# Side-chain replacements in a minibinder against a PEP-CTERM domain-containing protein

The starting design was a 66-residue minibinder, modelled against a PEP-CTERM protein-sorting domain-containing protein from Burkholderiales. All structures and outcomes described here come from computation, not measurement.

Target sequence, possibly one domain of the protein: MAAHGSAHATAGVWDSAALGYSGNGSNSANAWITTPGAGNSYAEWNVILSYPTDNTPDIAGAGTLTELTGGAFPTSGGNIYGLGGPTSFQVDLAGSTTGLWEVYLRVGTQGSIALEEATLNGVSATRVLTYDNVITGGFGGAEQESLWKWTLAGTGNWVFNFGASAAHMSLDQIAVYAVQQAPAVPEPQTWALMGAGLGAMALVRRRRQAR

Starting binder sequence: DEEKVKEAIEKIKENYKKHGKKPKLPDKYKITDKLVVAGIFNLLTDKIVVQIVDGDKSTIFSVGLD

The binder laid its strands across a largely hydrophobic surface. Its Ile40 sat against target Phe73, Thr75 and Tyr81, while its Asn42 and Val49 also met Phe73. Binder Val49 and Ile60 reached target Leu83, and binder Lys28 and Ala38 lay against target Phe139.

Two binder loops extended the interface. In one, Lys24 formed a salt bridge with target Asp172, and Leu25 touched target Gln110, Ile135 and Gly137. In the other, Leu43 and Leu44 rested on target Pro74.

## 1. N42I

N42I, on the binder's second strand, was predicted to strongly disfavor binding relative to the starting design. Asn42 had rested against target Phe73, but with isoleucine the binder could not be placed reliably, so there were no new contacts to interpret. A hydrophobic side chain may seem a natural partner for an aromatic ring, but isoleucine also branches at the β-carbon, adding bulk close to the backbone. The replacement was dropped.

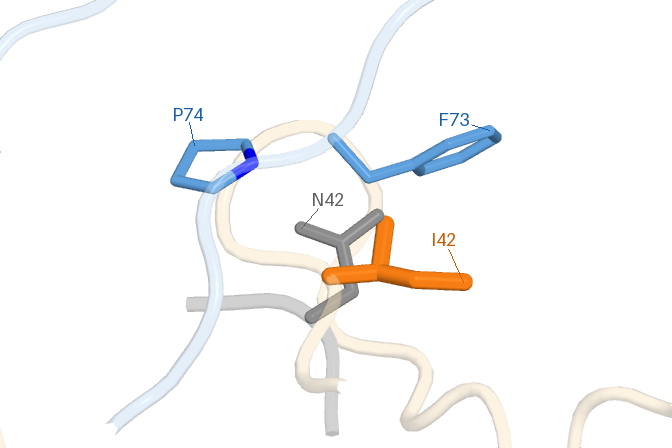
N42I beside target Phe73 and Pro74, with the old side chain in gray, the new one in orange and target residues in blue. In every panel, a dashed line is a polar contact in that particular model; some don't hold up in repeat predictions, and the text doesn't count them.

## 2. N42F

The predicted outcome of N42F was a large loss of binding. Phenylalanine could in principle stack with target Phe73, the partner of Asn42, but again no dependable arrangement of the complex emerged. Both replacements were larger and less polar than asparagine, which suggests that this position suited a compact polar group. The starting design remained the best design so far.

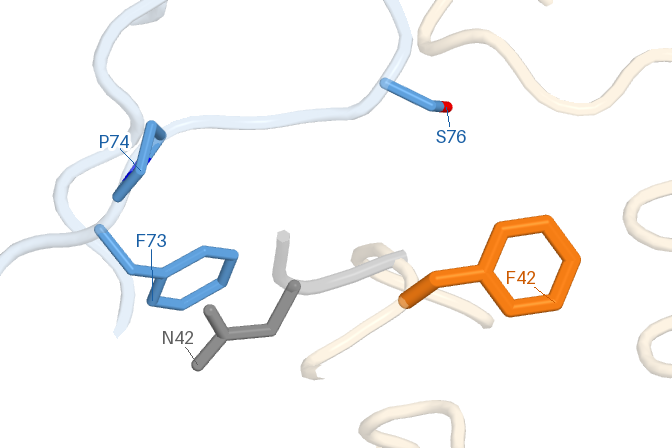
N42F laid onto the earlier design's pose, with target Phe73, Pro74 and Ser76.

## 3. K28V

Predicted affinity improved after K28V. Lys28, on the binder's first strand, had touched target Gly138 and Phe139 and hydrogen-bonded to the Gly138 backbone. Valine gave up that bond but kept both neighbors, and binder Lys24 gained a hydrogen bond to the backbone of target Ser26.

Valine favors strands and has less flexibility to lose on binding than lysine, so it may have supplied similar packing at lower cost. K28V was carried forward.

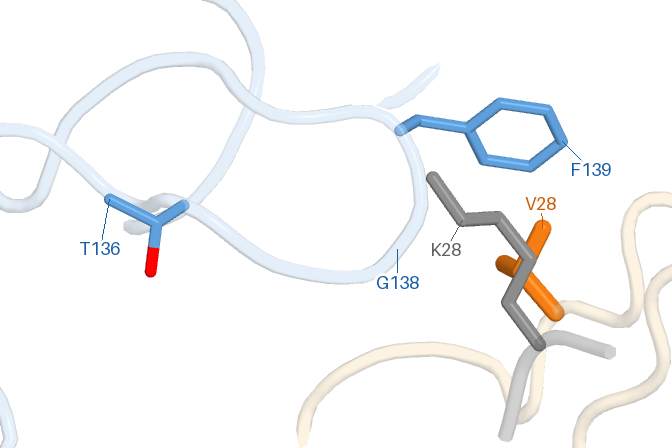
K28V with target Thr136, Gly138 and Phe139.

## 4. I40L

The I40L variant gave a predicted gain in affinity over the K28V design. On the binder's second strand, leucine met the same target residues as isoleucine had: Phe73, Thr75 and Tyr81. The contacts alone therefore did not explain the gain. The two side chains are isomers, and moving the branch outward may have allowed a better fit against the aromatic rings. K28V/I40L became the best design so far.

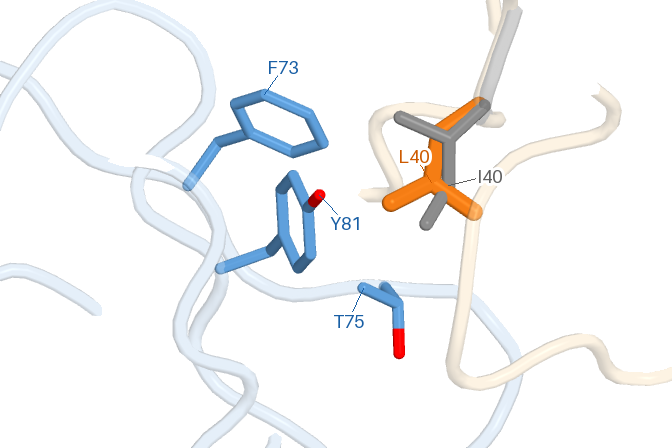
I40L among target Phe73, Thr75 and Tyr81.

## 5. L25Q

Once the binder acquired L25Q, the complex was predicted to be much less stable. In the best design so far, the binder's loop residue Leu25 touched only target Gln110. Glutamine also reached target Ile135, Gly137 and Gly138, and hydrogen-bonded to the Gly137 backbone.

However, binder Pro23 lost its backbone hydrogen bonds to target Thr75 and Gly77, and binder Lys24 lost contact with Gly77. The polar side chain may have drawn the loop away from more valuable interactions. L25Q was not kept.

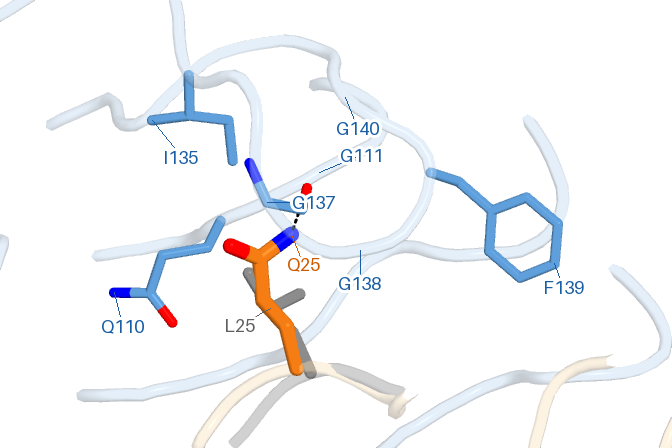
L25Q with target Gln110, Ile135, Gly137, Gly138 and their neighbors.

## 6. I60V

I60V, on the binder's fourth strand, was computed to disfavor binding. Valine still touched target Leu83, though with one carbon fewer than isoleucine. Elsewhere, binder Leu25 gained contact with target Gly137, while binder Gln51 lost its hydrogen bond to target His168. The longer side chain may have covered Leu83 better or helped to position Gln51. Ile60 was retained.

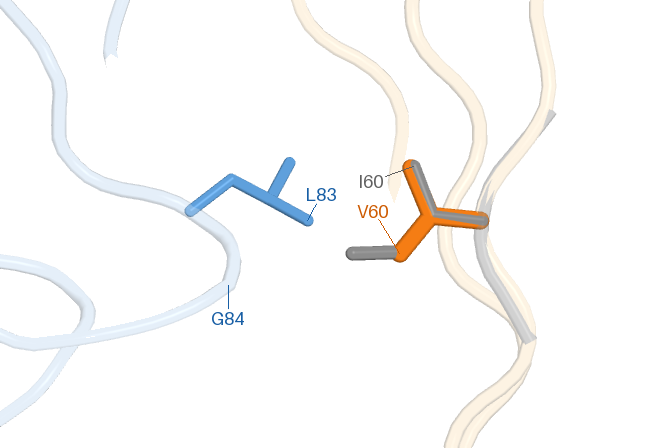
I60V next to target Leu83 and Gly84.

## 7. Q51D

The modelled outcome of Q51D was a loss of binding. Gln51, on the binder's third strand, had lain against target Leu83 and hydrogen-bonded to target His168. Aspartate only grazed these residues and target Phe139, and was probably too short to preserve the bond.

Binder Leu43 gained contacts with target Thr75 and Ser76, but binder Pro23 lost its bond to Thr75, and binder Val36 left Phe139. Gln51 stayed.

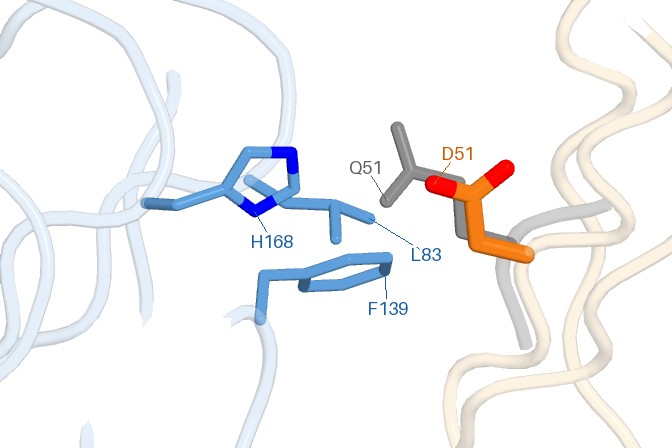
Q51D with target Leu83, Phe139 and His168.

## 8. N42I in the K28V/I40L background

Predicted affinity was reduced when N42I was added to K28V/I40L. This time the complex could be interpreted, and isoleucine touched target Phe73 as asparagine had. Binder Phe41 gained a backbone hydrogen bond with target Ser76, among other new contacts. However, binder Leu44 came away from target Tyr51 and Pro74, and binder Pro23 lost its bond to target Thr75.

Extra bulk at position 42 seemed to shift the adjoining loop, and the replacement was again set aside.

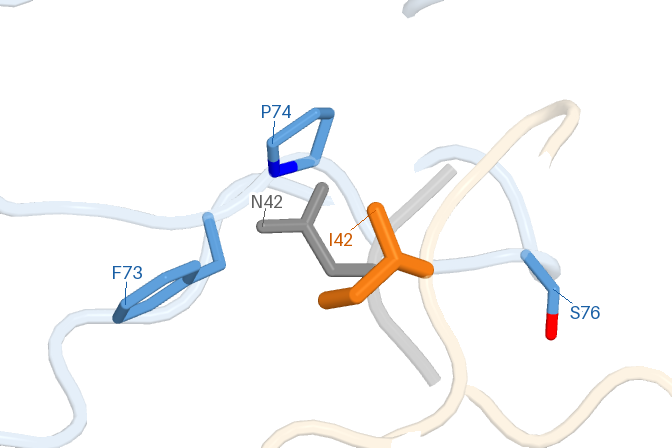
N42I with target Phe73, Pro74 and Ser76.

## 9. Q51F

The Q51F variant showed a predicted loss of affinity. Phenylalanine kept the contact with target Leu83 and added target Phe139, but could not replace the hydrogen bond to target His168. Binder Val36 and Val49 lost their respective contacts with Phe139 and Leu83. Binder Pro23 also lost its bond to target Thr75, although binder Phe41 reached target Ser76.

Together with Q51D, this suggested that the position needed both reach and a polar tip. Glutamine was retained.

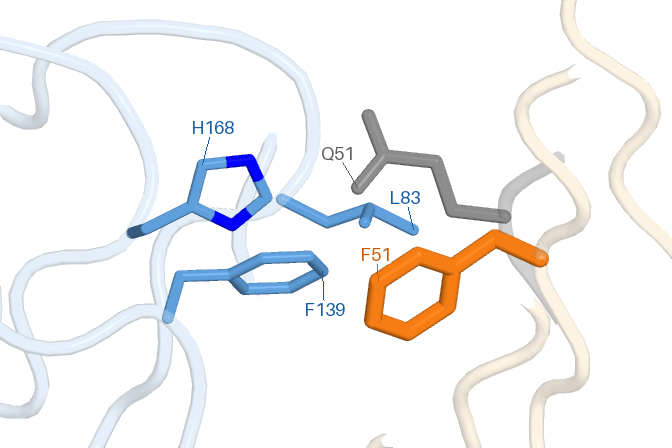
Q51F beside target Leu83, Phe139 and His168.

## 10. V49N

With V49N in the binder, the complex was predicted to be more stable. Val49, on the third strand, had touched target Phe73 and Leu83, whereas asparagine touched only Phe73. Binder Leu25 and Pro26 gained contacts with target Gly137 and Gly138, respectively, while binder Val36 lost target Phe139.

Removing a β-branched side chain from beside Leu83 may have let the binder settle more comfortably. K28V/I40L/V49N became the best design so far.

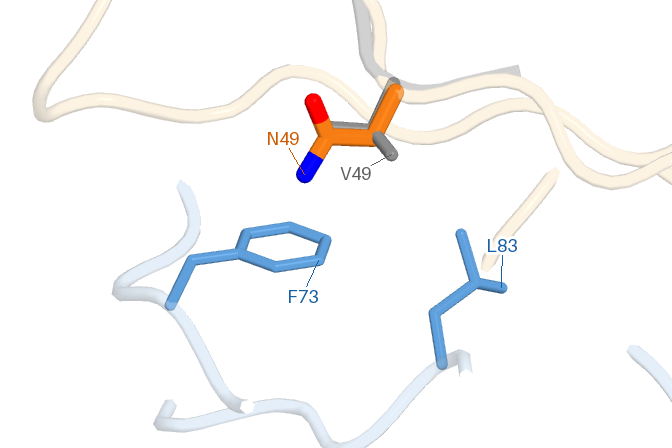
V49N with target Phe73 and Leu83.

## 11. N49I

N49I was predicted to strongly disfavor binding. Isoleucine touched both target Phe73 and Leu83 and reversed the preceding changes: binder Val36 returned to target Phe139, and binder Leu25 and Pro26 left target Gly137 and Gly138. Binder Pro23 also lost its bond to target Thr75. This supported the inference that branched bulk near Leu83 compromised the fit elsewhere. Asn49 was kept.

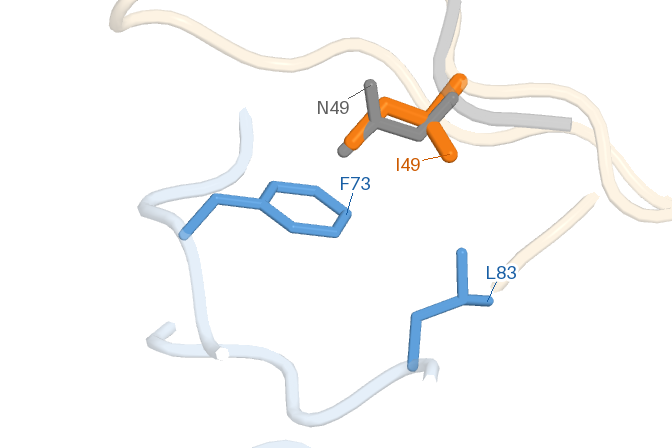
N49I beside target Phe73 and Leu83.

## 12. A38E

The computed outcome of A38E was a loss of binding. Ala38, on the binder's second strand, had touched only target Phe139. Glutamate added contact with target Leu83 and a hydrogen bond to target His168, but binder Leu25 lost target Gly137, and binder Pro26 lost target Gly138 and Phe139.

A long, charged side chain among hydrophobic groups may have cost more in crowding and lost hydration than its new bond repaid. Ala38 stayed.

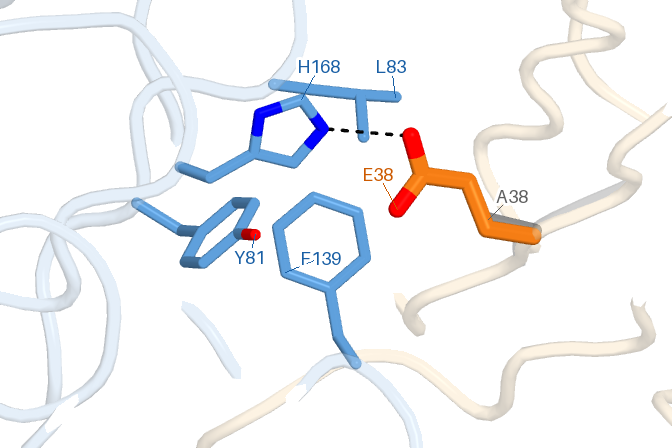
A38E among target Tyr81, Leu83, Phe139 and His168.

## 13. L43K

Predicted affinity was essentially unchanged after L43K. In this binder loop, lysine exchanged leucine's contact with target Leu49 for one with target Thr75. It preserved both the packing and the backbone-to-backbone hydrogen bond with target Pro74. Such a bond does not require a particular side chain, which may explain the tolerance. L43K was not carried forward.

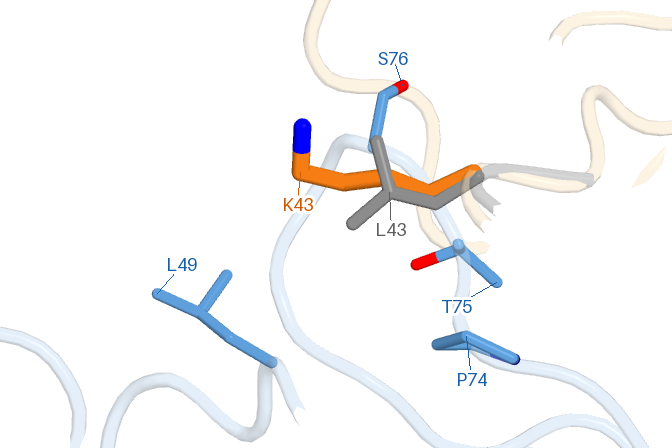
L43K with target Leu49, Pro74, Thr75 and Ser76.

## 14. N49T

The N49T variant gave a predicted loss of affinity. Threonine kept target Phe73 and restored contact with target Leu83, while binder Leu43 lost target Leu49.

Threonine is polar like asparagine but β-branched like valine and isoleucine. All three branched residues touched Leu83 and fared worse than asparagine, so shape probably mattered here, and polarity alone was not enough. Binder Asn49 remained.

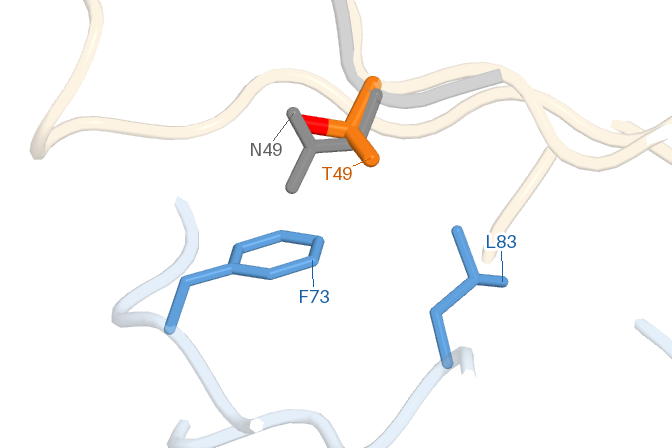
N49T next to target Phe73 and Leu83.

## 15. L44D

With L44D in the binder, the complex was expected to be about as stable as before. The binder's loop residue Leu44 had touched target Tyr51 and Pro74, and aspartate kept only Pro74. The Tyr51 contact therefore seemed to contribute little by itself, and the new charge may have stayed within reach of water. The best design so far was unchanged.

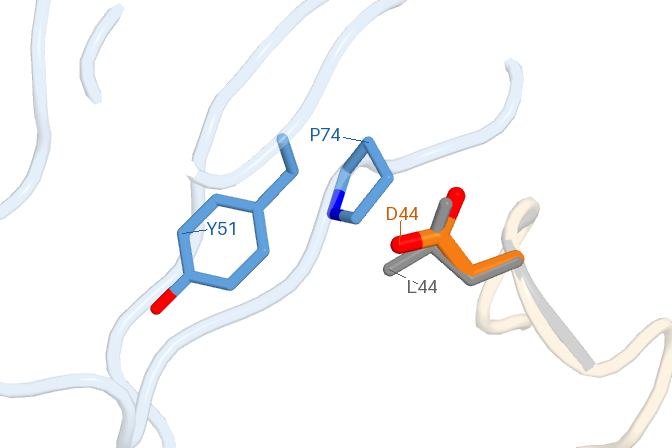
L44D with target Tyr51 and Pro74.

## 16. L25D

L25D, within the binder's interface loop, was modelled as disfavoring binding. Leucine had lain against target Gln110 and Gly137, whereas aspartate merely brushed target Gly138. Binder Lys21 gained a backbone hydrogen bond to target Ser76, but binder Lys22 lost contact with that serine, and binder Pro23 lost its bonds to target Thr75 and Gly77.

Both polar replacements at position 25 thus broke the same backbone bonds, suggesting that leucine helped hold the loop in place. Leu25 was retained.

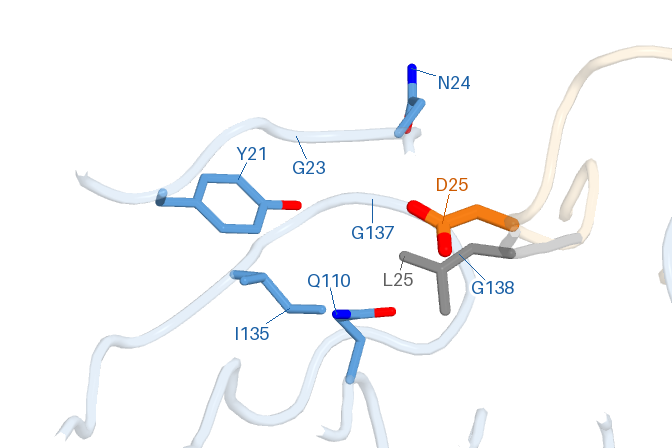
L25D with target residues including Gln110, Ile135, Gly137 and Gly138.

## 17. K24P

Predicted affinity fell after K24P. Binder Lys24 had touched target Gly77 and Asn79 and formed the salt bridge with target Asp172. Proline kept the backbone hydrogen bond to target Ser170 but lay against target Gly25 and Gln110 instead. Neighboring binder Pro23 lost its bonds to target Thr75 and Gly77.

Either the missing charge or proline's constrained backbone could have been responsible, and this design did not separate them. Lys24 stayed.

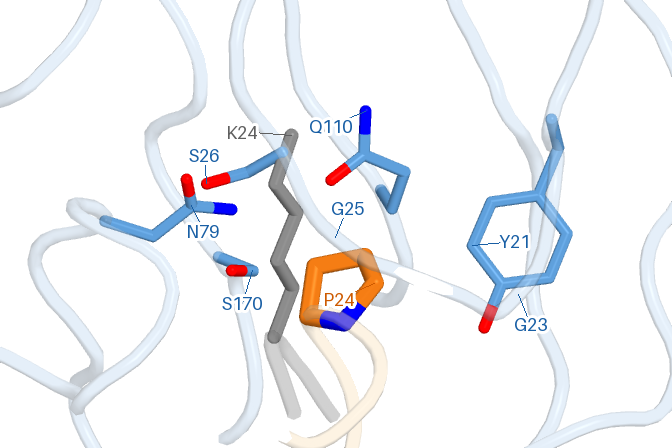
K24P with target residues including Gly25, Asn79, Gln110 and Ser170.

## 18. K21S

The K21S variant was about level with the best design so far in predicted affinity. At this binder loop position, lysine and serine both made only glancing contact with target Ser76. A side chain so peripheral probably had little to gain or lose from a change in length or charge. The replacement was not adopted.

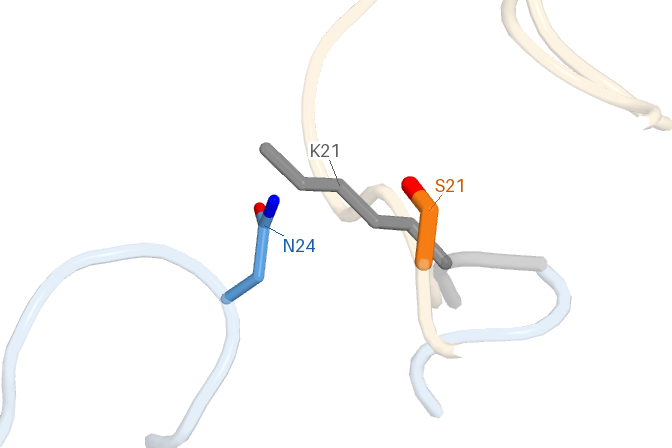
K21S with target Asn24.

## The final design

The best design overall was K28V/I40L/V49N. It was predicted to bind far better than the starting design, and its interface was modelled with confidence.

Final binder sequence: DEEKVKEAIEKIKENYKKHGKKPKLPDVYKITDKLVVAGLFNLLTDKINVQIVDGDKSTIFSVGLD

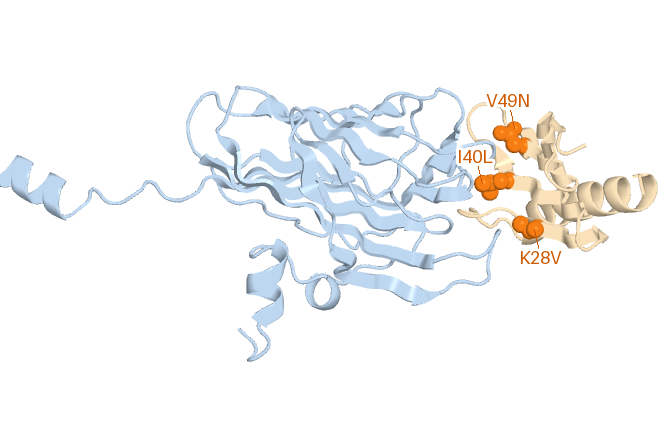
The final complex, with the target in pale blue, the binder in pale orange and the side chains that differ from the start as orange spheres.

## What this target wants from a binder

The predictions favored well-fitted hydrophobic side chains on the binder's strands: Leu40 against target Phe73 and Tyr81, Val28 and a small Ala38 against target Phe139, and Ile60 against target Leu83. Alongside these they favored neutral amides, with binder Asn42 and Asn49 beside target Phe73, and binder Gln51 reaching target His168.

In the binder's loops, they favored Lys24 paired with target Asp172 and a nonpolar Leu25, with the Pro23 backbone bonded to target Thr75 and Gly77. Binder positions 21, 43 and 44 each tolerated the one replacement tried.

The predictions argued against larger hydrophobic residues at binder position 42, β-branching at 49, glutamate at 38 and polar residues at 25. They also disfavored proline at 24, a shorter side chain at 60, and aspartate or phenylalanine at 51. New contacts at a replaced residue often came with losses elsewhere, so the favored side chains were those that suited the fit of the whole interface.